Biochemist: The target is a serine hydrolase from Actinomycetes, possibly just one domain of it: MTWSVLVVDAGTDEVLAAETPDAVLRTASVAKVLLLSALAEALEAGTVTASEVLDRSVTPRVADSGLWHRLDVAALPVGDVATLVGTVSDNWATNVLVERLGLGVVQAVGPREGLGATQLWDVVRDDRGPADPPTLSTGTASEWVSVLTRLHRGTWVSPAVSARVLGWLAGGADHSMVAGALGLDPLVVPDGPVRVVSKTGTDDGVRCDVGLVTGPGRTVAYAVLANDGDVTATLARMRGLGDRVRAWVS

The starting design is a 69-residue minibinder: KKLRKVKDYDFSSEEDLEEFAEEYSEAFAKKNPSLGELFRESYESRGDFDRRKMIEKFFAPIAEREFNR

Predicted starting complex, target first:
């Protein structure tokens, strides 16, 4: 059972909570934020357009998580594929975007922006064989909070990239972890004083949630990463941290 | 003890693979226990060819970033 936790005021960098924030953990789908960053950069450069149509058959079918494997439509515009990744962490959409951009292009984002061990190592696979990277992604709470505060400030890659990535994460539907404490309905546009953008990661032995919470008082960036714990106990602690975040933004 | 720089290893050499695995598993275990455990388990569960690929494509890049600046 290992944690990597950091919670900061996104405007001032004041540390509100920390536990081994430099510990490198497996983070599953959290690193899809780096894929979305690479896509946003390609859209800004004009090498991809949001209306370009991508056929999912360019990569093998991948189930769980996501919706595209359940849909009848075989091809979607890039903007819709990105929406699937941001909202439901869609695995097939993820792999289609990696195929369109190149894994190397996606992998260049983190090191260029100063990340160390935080990385998307591979495409999503149903099974990982001995020739594959051992896990989809790794990361630290300190590096994810750095990404989140820079997204908030408009300095992650560029102002345009930051805005697009925040937009995709704002639609995130998985409020099962830290964000669950906020009492928001992820399926509707909130009209109250609290807003969240977040990305979760879930796998055997992995529960991770990274995000920004804005309330009347301030904006808080959080990264809460957990490996190899009891799922019920892990989620209970994550929701307890969410209660603290809710109080800090009030 | 001074860690040999990742770029100085010849990963086509079985001796160098074994040296890297021993030294960098220990280094990870001290600084990043979860990665140290993942490395040890990944190395021990693989044959020589798959060990080389796993190190070259995954652990060596992480080690270089974390320990070699």
């Amino acid at each position: 059972m290992t944690w990597s936790v950091l919670v900061v005021d996104a405007g001032t960098d004041e540390v509100l909570a920390a536990e081994t924030p430099d510990a490198v953990l497996r983070t599953a789908s959290v690193a899809k934020v780096l894929l979305l960053s690479a896509l946003a950069e390609a859209l800004e450069a004009g090498t991809v357009t949001a209306s370009e149509v991508l056929d999912r058959s360019v990569t093998p079918r991948v189930a769980d998580s996501g919706l595209w494997h359940r849909l009848d439509v075989a091809a979607l515009p890039v903007g819709d594929v990105a929406t699937l990744v941001g909202t439901v962490s869609d695995n097939w959409a993820t792999n289609v975007l990696v195929e369109r951009l190149g894994l190397g292009v996606v992998q260049a984002v983190g090191p260029r922006e100063g990340l160390g061990a935080t990385q998307l190592w591979d495409v999503v696979r149903d099974d990982r064989g001995p020739a594959d990277p051992p896990t989809l992604s790794t990361g630290t709470a300190s590096e994810w909070v750095s990404v989140l505060t820079r997204l908030h400030r408009g300095t992650w890659v560029s102002p345009a990239v930051s805005a697009r990535v925040l937009g995709w994460l704002a639609g995130g539907a998985d409020h099962s972890m830290v964000a669950g404490a906020l009492g928001l309905d992820p399926l509707v546009v909130p009209d109250g004083p609290v807003r969240v953008v977040s990305k979760t990661g879930t796998d055997d032995g992995v529960r991770c949630d990274v995000g920004l919470v804005t309330g009347p008082g301030r904006t808080v960036a959080y990264a809460v990463l957990a490996n190899d714990g009891d799922v019920t106990a892990t989620l209970a602690r994550m929701r307890g941290l969410g209660d603290r975040v809710r109080a800090w933004v009030s | 003890k001074k860690l040999r720089k990742v770029k100085d290893y010849d990963f086509s050499s079985e001796e160098d693979l074994e040296e890297f695995a021993e030294e960098y598993s220990e280094a990870f275990a001290k600084k990043n226990p979860s990665l140290g455990e993942l490395f040890r388990e990944s190395y021990e569960s693989r044959g020589d060819f798959d060990r080389r690929k796993m190190i070259e494509k995954f652990f060596a890049p992480i080690a270089e970033r974390e320990f070699n600046r």

Where do they meet?

Structural biologist: Every structure and effect here rests on computation, not measurement. The site is mostly target loops. The binder's N32, S34 and L35 gather at target V24, while its L38, S42 and F59 meet target P134, and its R46 and D50 meet target P130. On binder helix 3, F58, P61 and I62 surround target W121, and R65 and E66 hydrogen-bond to the target backbone at G116 and A117.

Biochemist: Give a predicted verdict on the binder edits L35Q+I62F+E66F: tighter, looser or the same binding?

Structural biologist: Looser, as predicted against the parent, meaning the best design so far. In the parent, L35 rests on target V24, I62 on target W121 and E66 on target A117. The variant cannot be placed reliably. A polar glutamine or the bulky rings may fit poorly, but no single edit can be blamed.

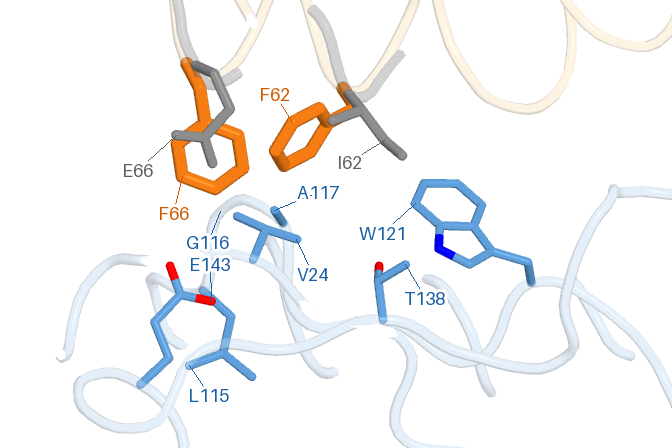
I62F+E66F laid onto the parent's pose, with old side chains gray, new ones orange and target residues, including A117, W121 and E143, blue. Dashes in these pictures mark polar contacts in a single prediction; the text goes by what most predictions agree on, which may be fewer bonds.

Biochemist: What is your best estimate for K53Q: does it strengthen, weaken or preserve binding?

Structural biologist: Weakens, by this estimate. K53, on helix 3, only grazes target A131, and with glutamine the pose becomes uncertain. The edit removes a positive charge, but so faint a contact doesn't explain the result.

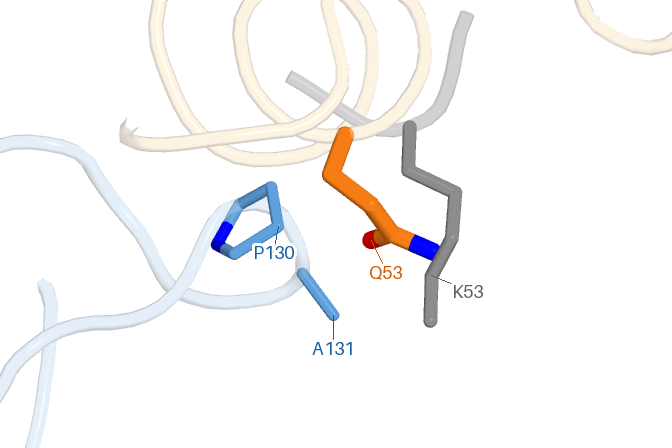
K53Q beside target P130 and A131.

Biochemist: Suppose I introduce R46F+D50S+R65Y. What happens to binding?

Structural biologist: Predicted binding decreases, and no dependable pose emerges. The parent's R46, in a loop, hydrogen-bonds to the backbone of target P130, a residue D50 also touches, while R65 bonds to target G116. Phenylalanine cannot replace the first bond, which may be part of the cost.

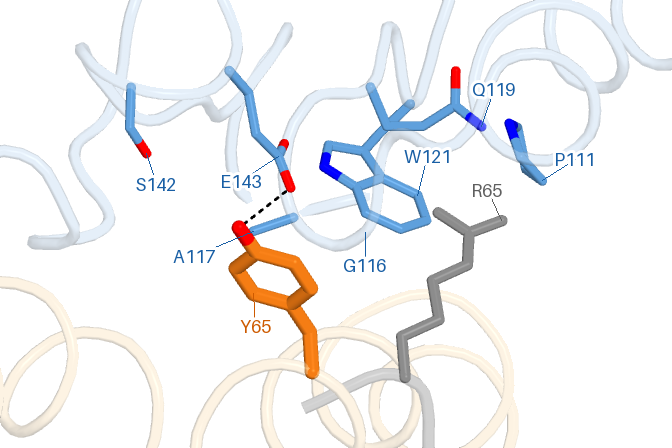
R65Y near target P111, G116 and Q119.

Biochemist: Is it true that E66L would leave binding unaffected?

Structural biologist: No, predicted binding rises sharply, and this variant becomes the parent. E66, late in helix 3, bonds to the backbone of target A117 but lies close to the negative charge of target E143. Leucine gives up the bond and only brushes that alanine, so relief of repulsion is the likely benefit. Elsewhere, binder K53 now leans on target A131, and binder K57 hydrogen-bonds to that residue's backbone.

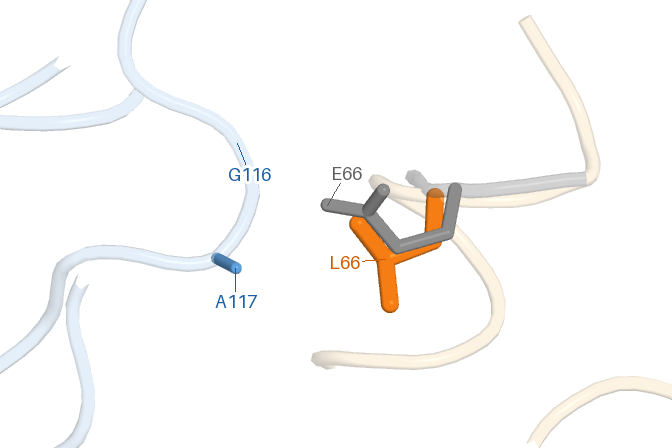
E66L beside target G116 and A117.

Biochemist: Your verdict on N32L+S34M+F58Y: tighter, looser or the same?

Structural biologist: Much looser, in the prediction, with no trustworthy placement. Leucine cannot make the hydrogen bond from loop residue N32 to the backbone of target V24, which S34 only skims. Tyrosine adds a hydroxyl where F58 nestles among target W121, P133, P134, T135 and T138. These effects can't be separated.

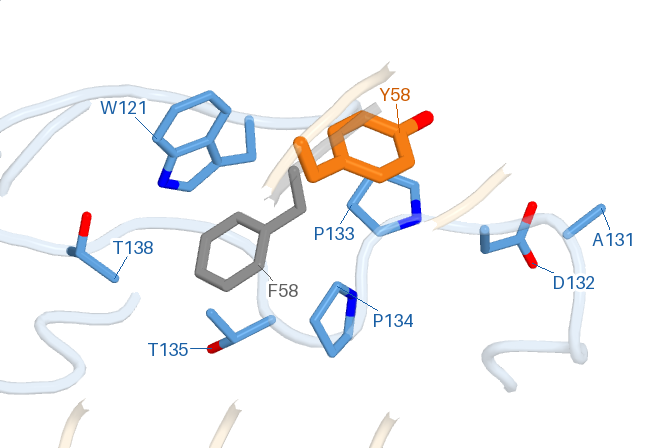
F58Y among target W121, P133, P134, T135 and T138.

Biochemist: Would you estimate that K57G strengthens, weakens or preserves binding?

Structural biologist: Weakens it greatly, by this estimate. K57 bonds to the backbone of target A131 and lies against target P133. Glycine has no side chain for either job and may loosen helix 3, which could explain why, in this parent, the edit leaves the pose unresolved.

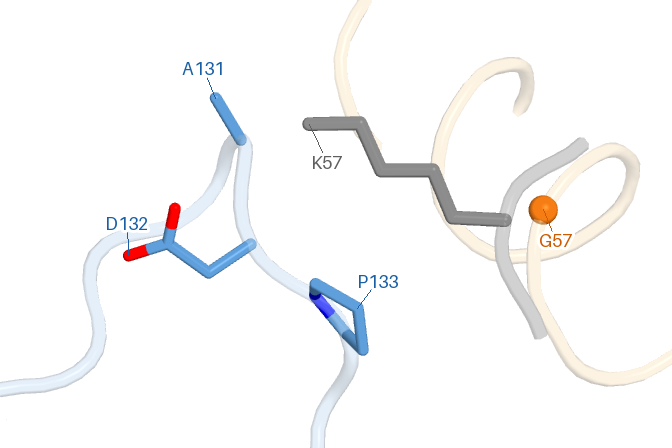
K57G beside target A131, D132 and P133.

Biochemist: If I introduce F58D, what happens?

Structural biologist: Predicted binding decreases steeply, and the binder has no convincing position. The F58 ring sits between target W121 and the target loop around P134. Aspartate would put a charge in that largely nonpolar space, probably at a high cost in lost hydration.

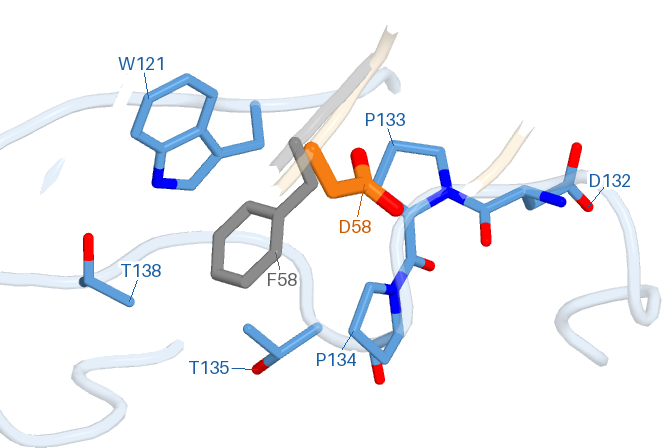
F58D laid onto the parent's pose, near target W121, P133 and P134.

Biochemist: Would K57V+F58W+P61V leave binding unaffected?

Structural biologist: No, it is expected to drop a long way. Valine cannot keep K57's bond to target A131, and the other edits reshape side chains facing target W121. Tryptophan may be too large there, but without a reliable pose that is conjecture.

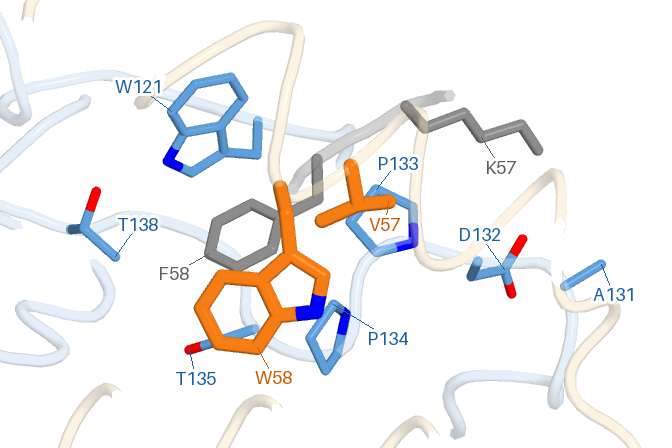
K57V+F58W laid onto the parent's pose, near target W121, A131 and P133.

Biochemist: Say whether R52K+M54A+K57E hurts or helps binding.

Structural biologist: Hurts badly, by prediction, and the placement is uncertain. R52 has no lasting target contact, but M54 covers target P134, which alanine may not reach. K57E trades the donor to target A131 for a negative charge near target D132. Either change could matter.

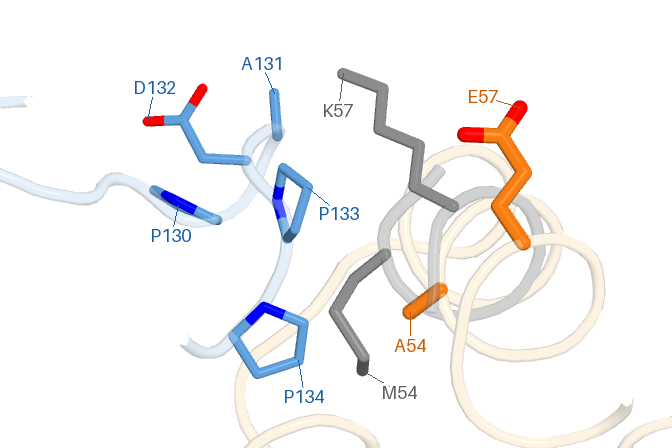
M54A+K57E along the target stretch from P130 to P134.

Biochemist: Tighter, looser or the same for D50S+F58Y+F59M?

Structural biologist: Far looser, as computed, with no settled pose. In the parent, D50 touches target P130 and both phenylalanines touch target P134. Changing them together may spoil the fit to this proline-rich loop, though tyrosine's own share remains unknown.

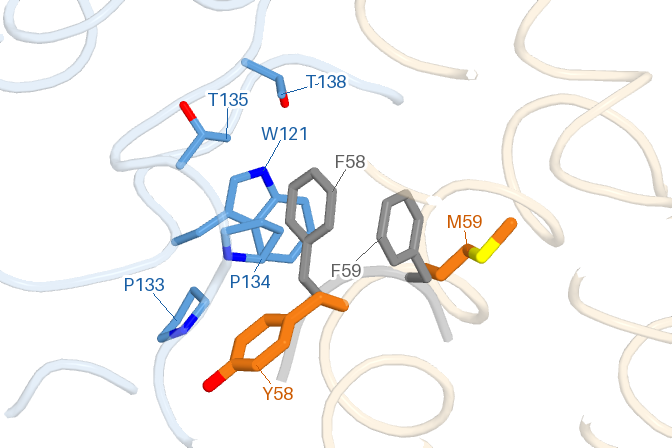
F58Y+F59M near target W121, P134 and T135.

Biochemist: What is your estimate for E22R+N32Y+K57G: stronger, weaker or preserved binding?

Structural biologist: Stronger, by this estimate, and all three edits pass into the parent. Y32 lies against target V24 in place of asparagine's hydrogen bond. G57 loses the bond to target A131 and only skims target W121 and P133, while position 22, on helix 1, has no steady contact before or after. Binder L38 gains target R26, and binder I62 exchanges target A117 for T138. Since K57G alone does so poorly, its companions apparently compensate, perhaps through the tyrosine's packing.

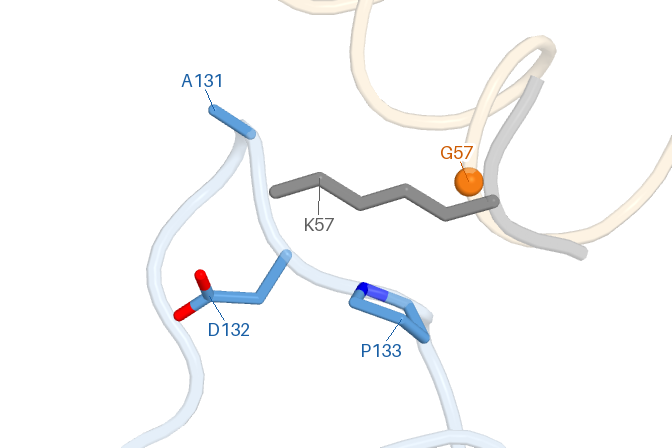
K57G with target A131, D132 and P133.

Biochemist: Suppose I introduce R65A. What happens to binding?

Structural biologist: Predicted binding stays about level, and the parent keeps R65. Arginine touches target P111 and Q119 and bonds to the backbone of target G116. Alanine simply rests against that glycine, while binder L66 picks up target V24. The arginine's bond therefore seems dispensable here.

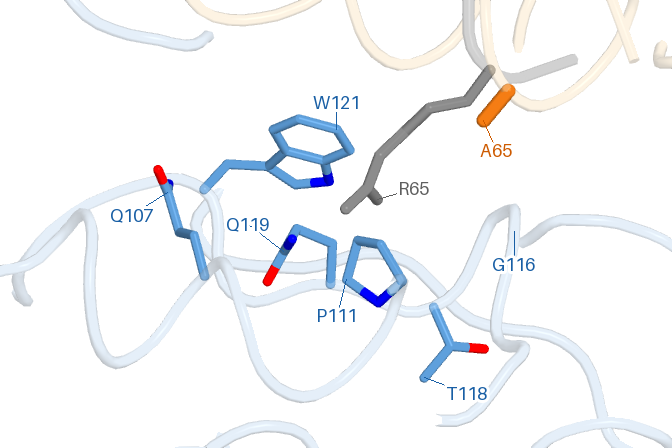
R65A near target P111, G116 and Q119.

Biochemist: Is it true that F58I+P61I+R65Q would leave binding unaffected?

Structural biologist: No, modelled binding drops heavily, leaving no credible pose. F58 and P61 both meet target W121, and R65 reaches target G116. Since position 65 tolerates alanine, I suspect the branched isoleucines, but neither is tested alone.

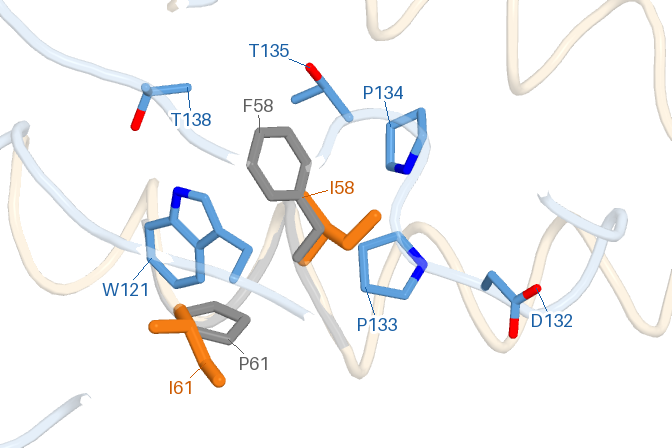
F58I+P61I laid onto the parent's pose, near target W121, P134 and T138.

Biochemist: Does F49E+F58V+R69K hurt or help?

Structural biologist: Helps, according to the prediction, so this becomes the parent. V58 keeps target W121 but gives up the ring's other contacts, and positions 49 and 69 have no steady target contact either way. Binder R46 gains a hydrogen bond to the backbone of target D132, while binder L38, K53 and I62 lose their packing on target P134, A131 and T138, respectively. The new bond may help, but the contacts don't fully explain the gain or single out an edit.

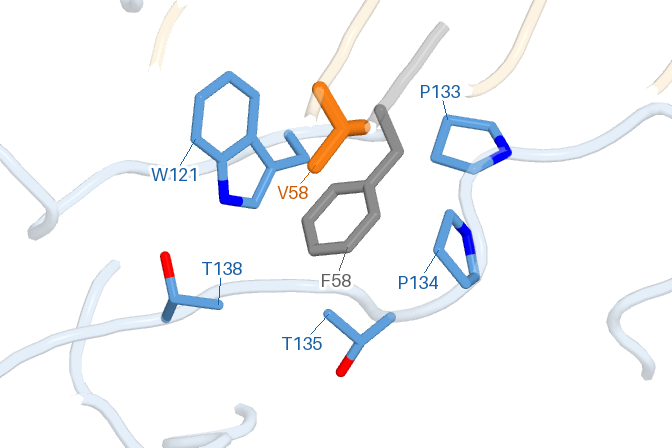
F58V near target W121, P134 and T138.

Biochemist: Give a verdict on R46V+K53M+R65W: tighter, looser or the same?

Structural biologist: Looser, as modelled, and in a different pose. V46 loses the backbone bonds to target P130 and D132. Position 53 moves from target A131 to P190, and position 65 from target P111 and G116 to R153. The new contacts seem to reflect relocation more than a better fit.

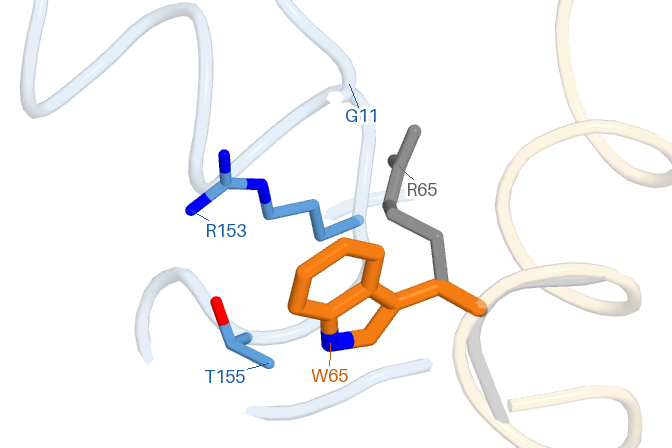
R65W with the old binder laid onto the new pose, near target G11, R153 and T155.

Biochemist: By your estimate, does R46K strengthen, weaken or preserve binding?

Structural biologist: Weakens it severely, by this estimate, and the pose is no longer secure. Lysine keeps the charge, but arginine's flat, branched tip offers several hydrogen-bond donors. That geometry is probably what lets R46 span the target backbone at P130 and D132.

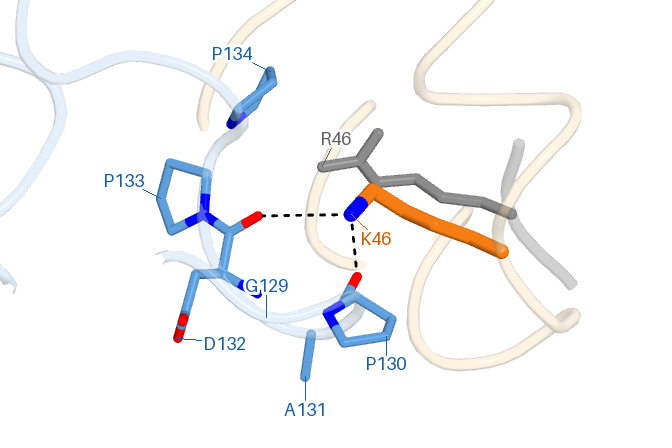
R46K beside target P130, A131 and D132.

Biochemist: What happens if I introduce L35E+L38Y+K53H?

Structural biologist: Computed binding decreases greatly, without a reliable placement. On helix 2, L35 covers target V24 and L38 lies along target R26, whereas K53 hardly reaches target A131. A charged glutamate against valine is a plausible culprit, though the other edits may contribute.

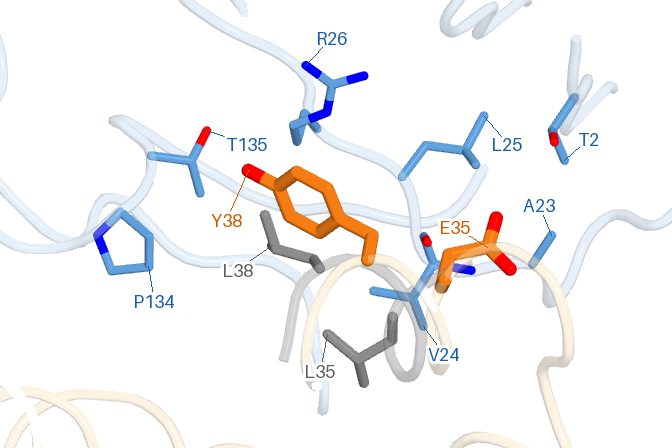
L35E+L38Y laid onto the parent's pose, near target V24 and R26.

Biochemist: Would E23D+G57S+L66R leave binding unaffected?

Structural biologist: No, predicted binding drops sharply. L66 rests on target A117, whereas R66 forms a salt bridge with target E143. S57 only grazes the target, and position 23 still makes no steady contact. Binder L38 and I62 gain target T135 and A117, respectively, while binder D50 loses target A131. These contacts don't explain the fall, but they show that a new salt bridge need not mean a better design.

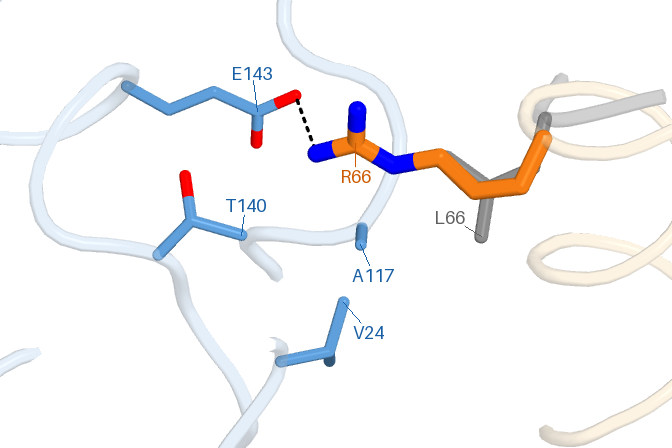
L66R near target V24, A117 and E143.

Biochemist: Which design comes out best overall?

Structural biologist: The one carrying E22R+N32Y+F49E+K57G+F58V+E66L+R69K. It has a confidently modelled interface and is predicted to bind far better than the start: KKLRKVKDYDFSSEEDLEEFAREYSEAFAKKYPSLGELFRESYESRGDEDRRKMIEGVFAPIAERLFNK

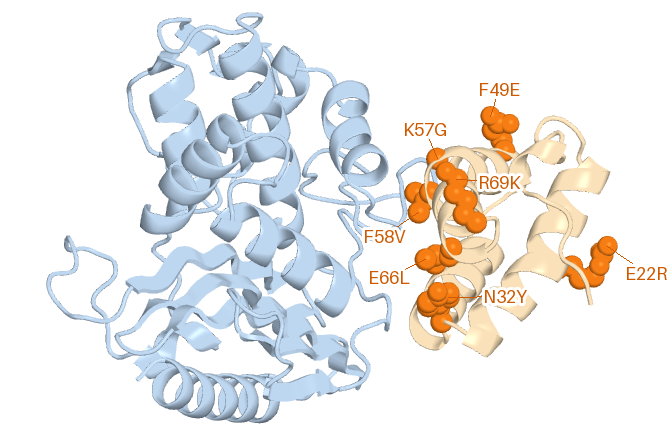
The whole final complex, with the target pale blue, the binder pale orange and side chains that differ from the start as orange spheres.

Biochemist: So what does this target want from a binder?

Structural biologist: The predictions favor nonpolar packing plus hydrogen bonds to exposed loop backbone. Binder Y32 and L35 cover target V24, binder V58, P61 and I62 surround target W121, and binder S42 and F59 meet target P134, although most of these positions are not tested alone. The clearest preferences are arginine at binder position 46, reaching the backbone of target P130 and D132, and uncharged leucine over glutamate at 66, near target E143.

Binder position 58 accepts phenylalanine or, with its accompanying edits, valine. Position 65 tolerates alanine, while lysine at 57 appears expendable only alongside other changes. The predictions argue against lysine at 46, an acid at 58 or 66 and, less certainly, polar side chains at 35 or larger rings at 58.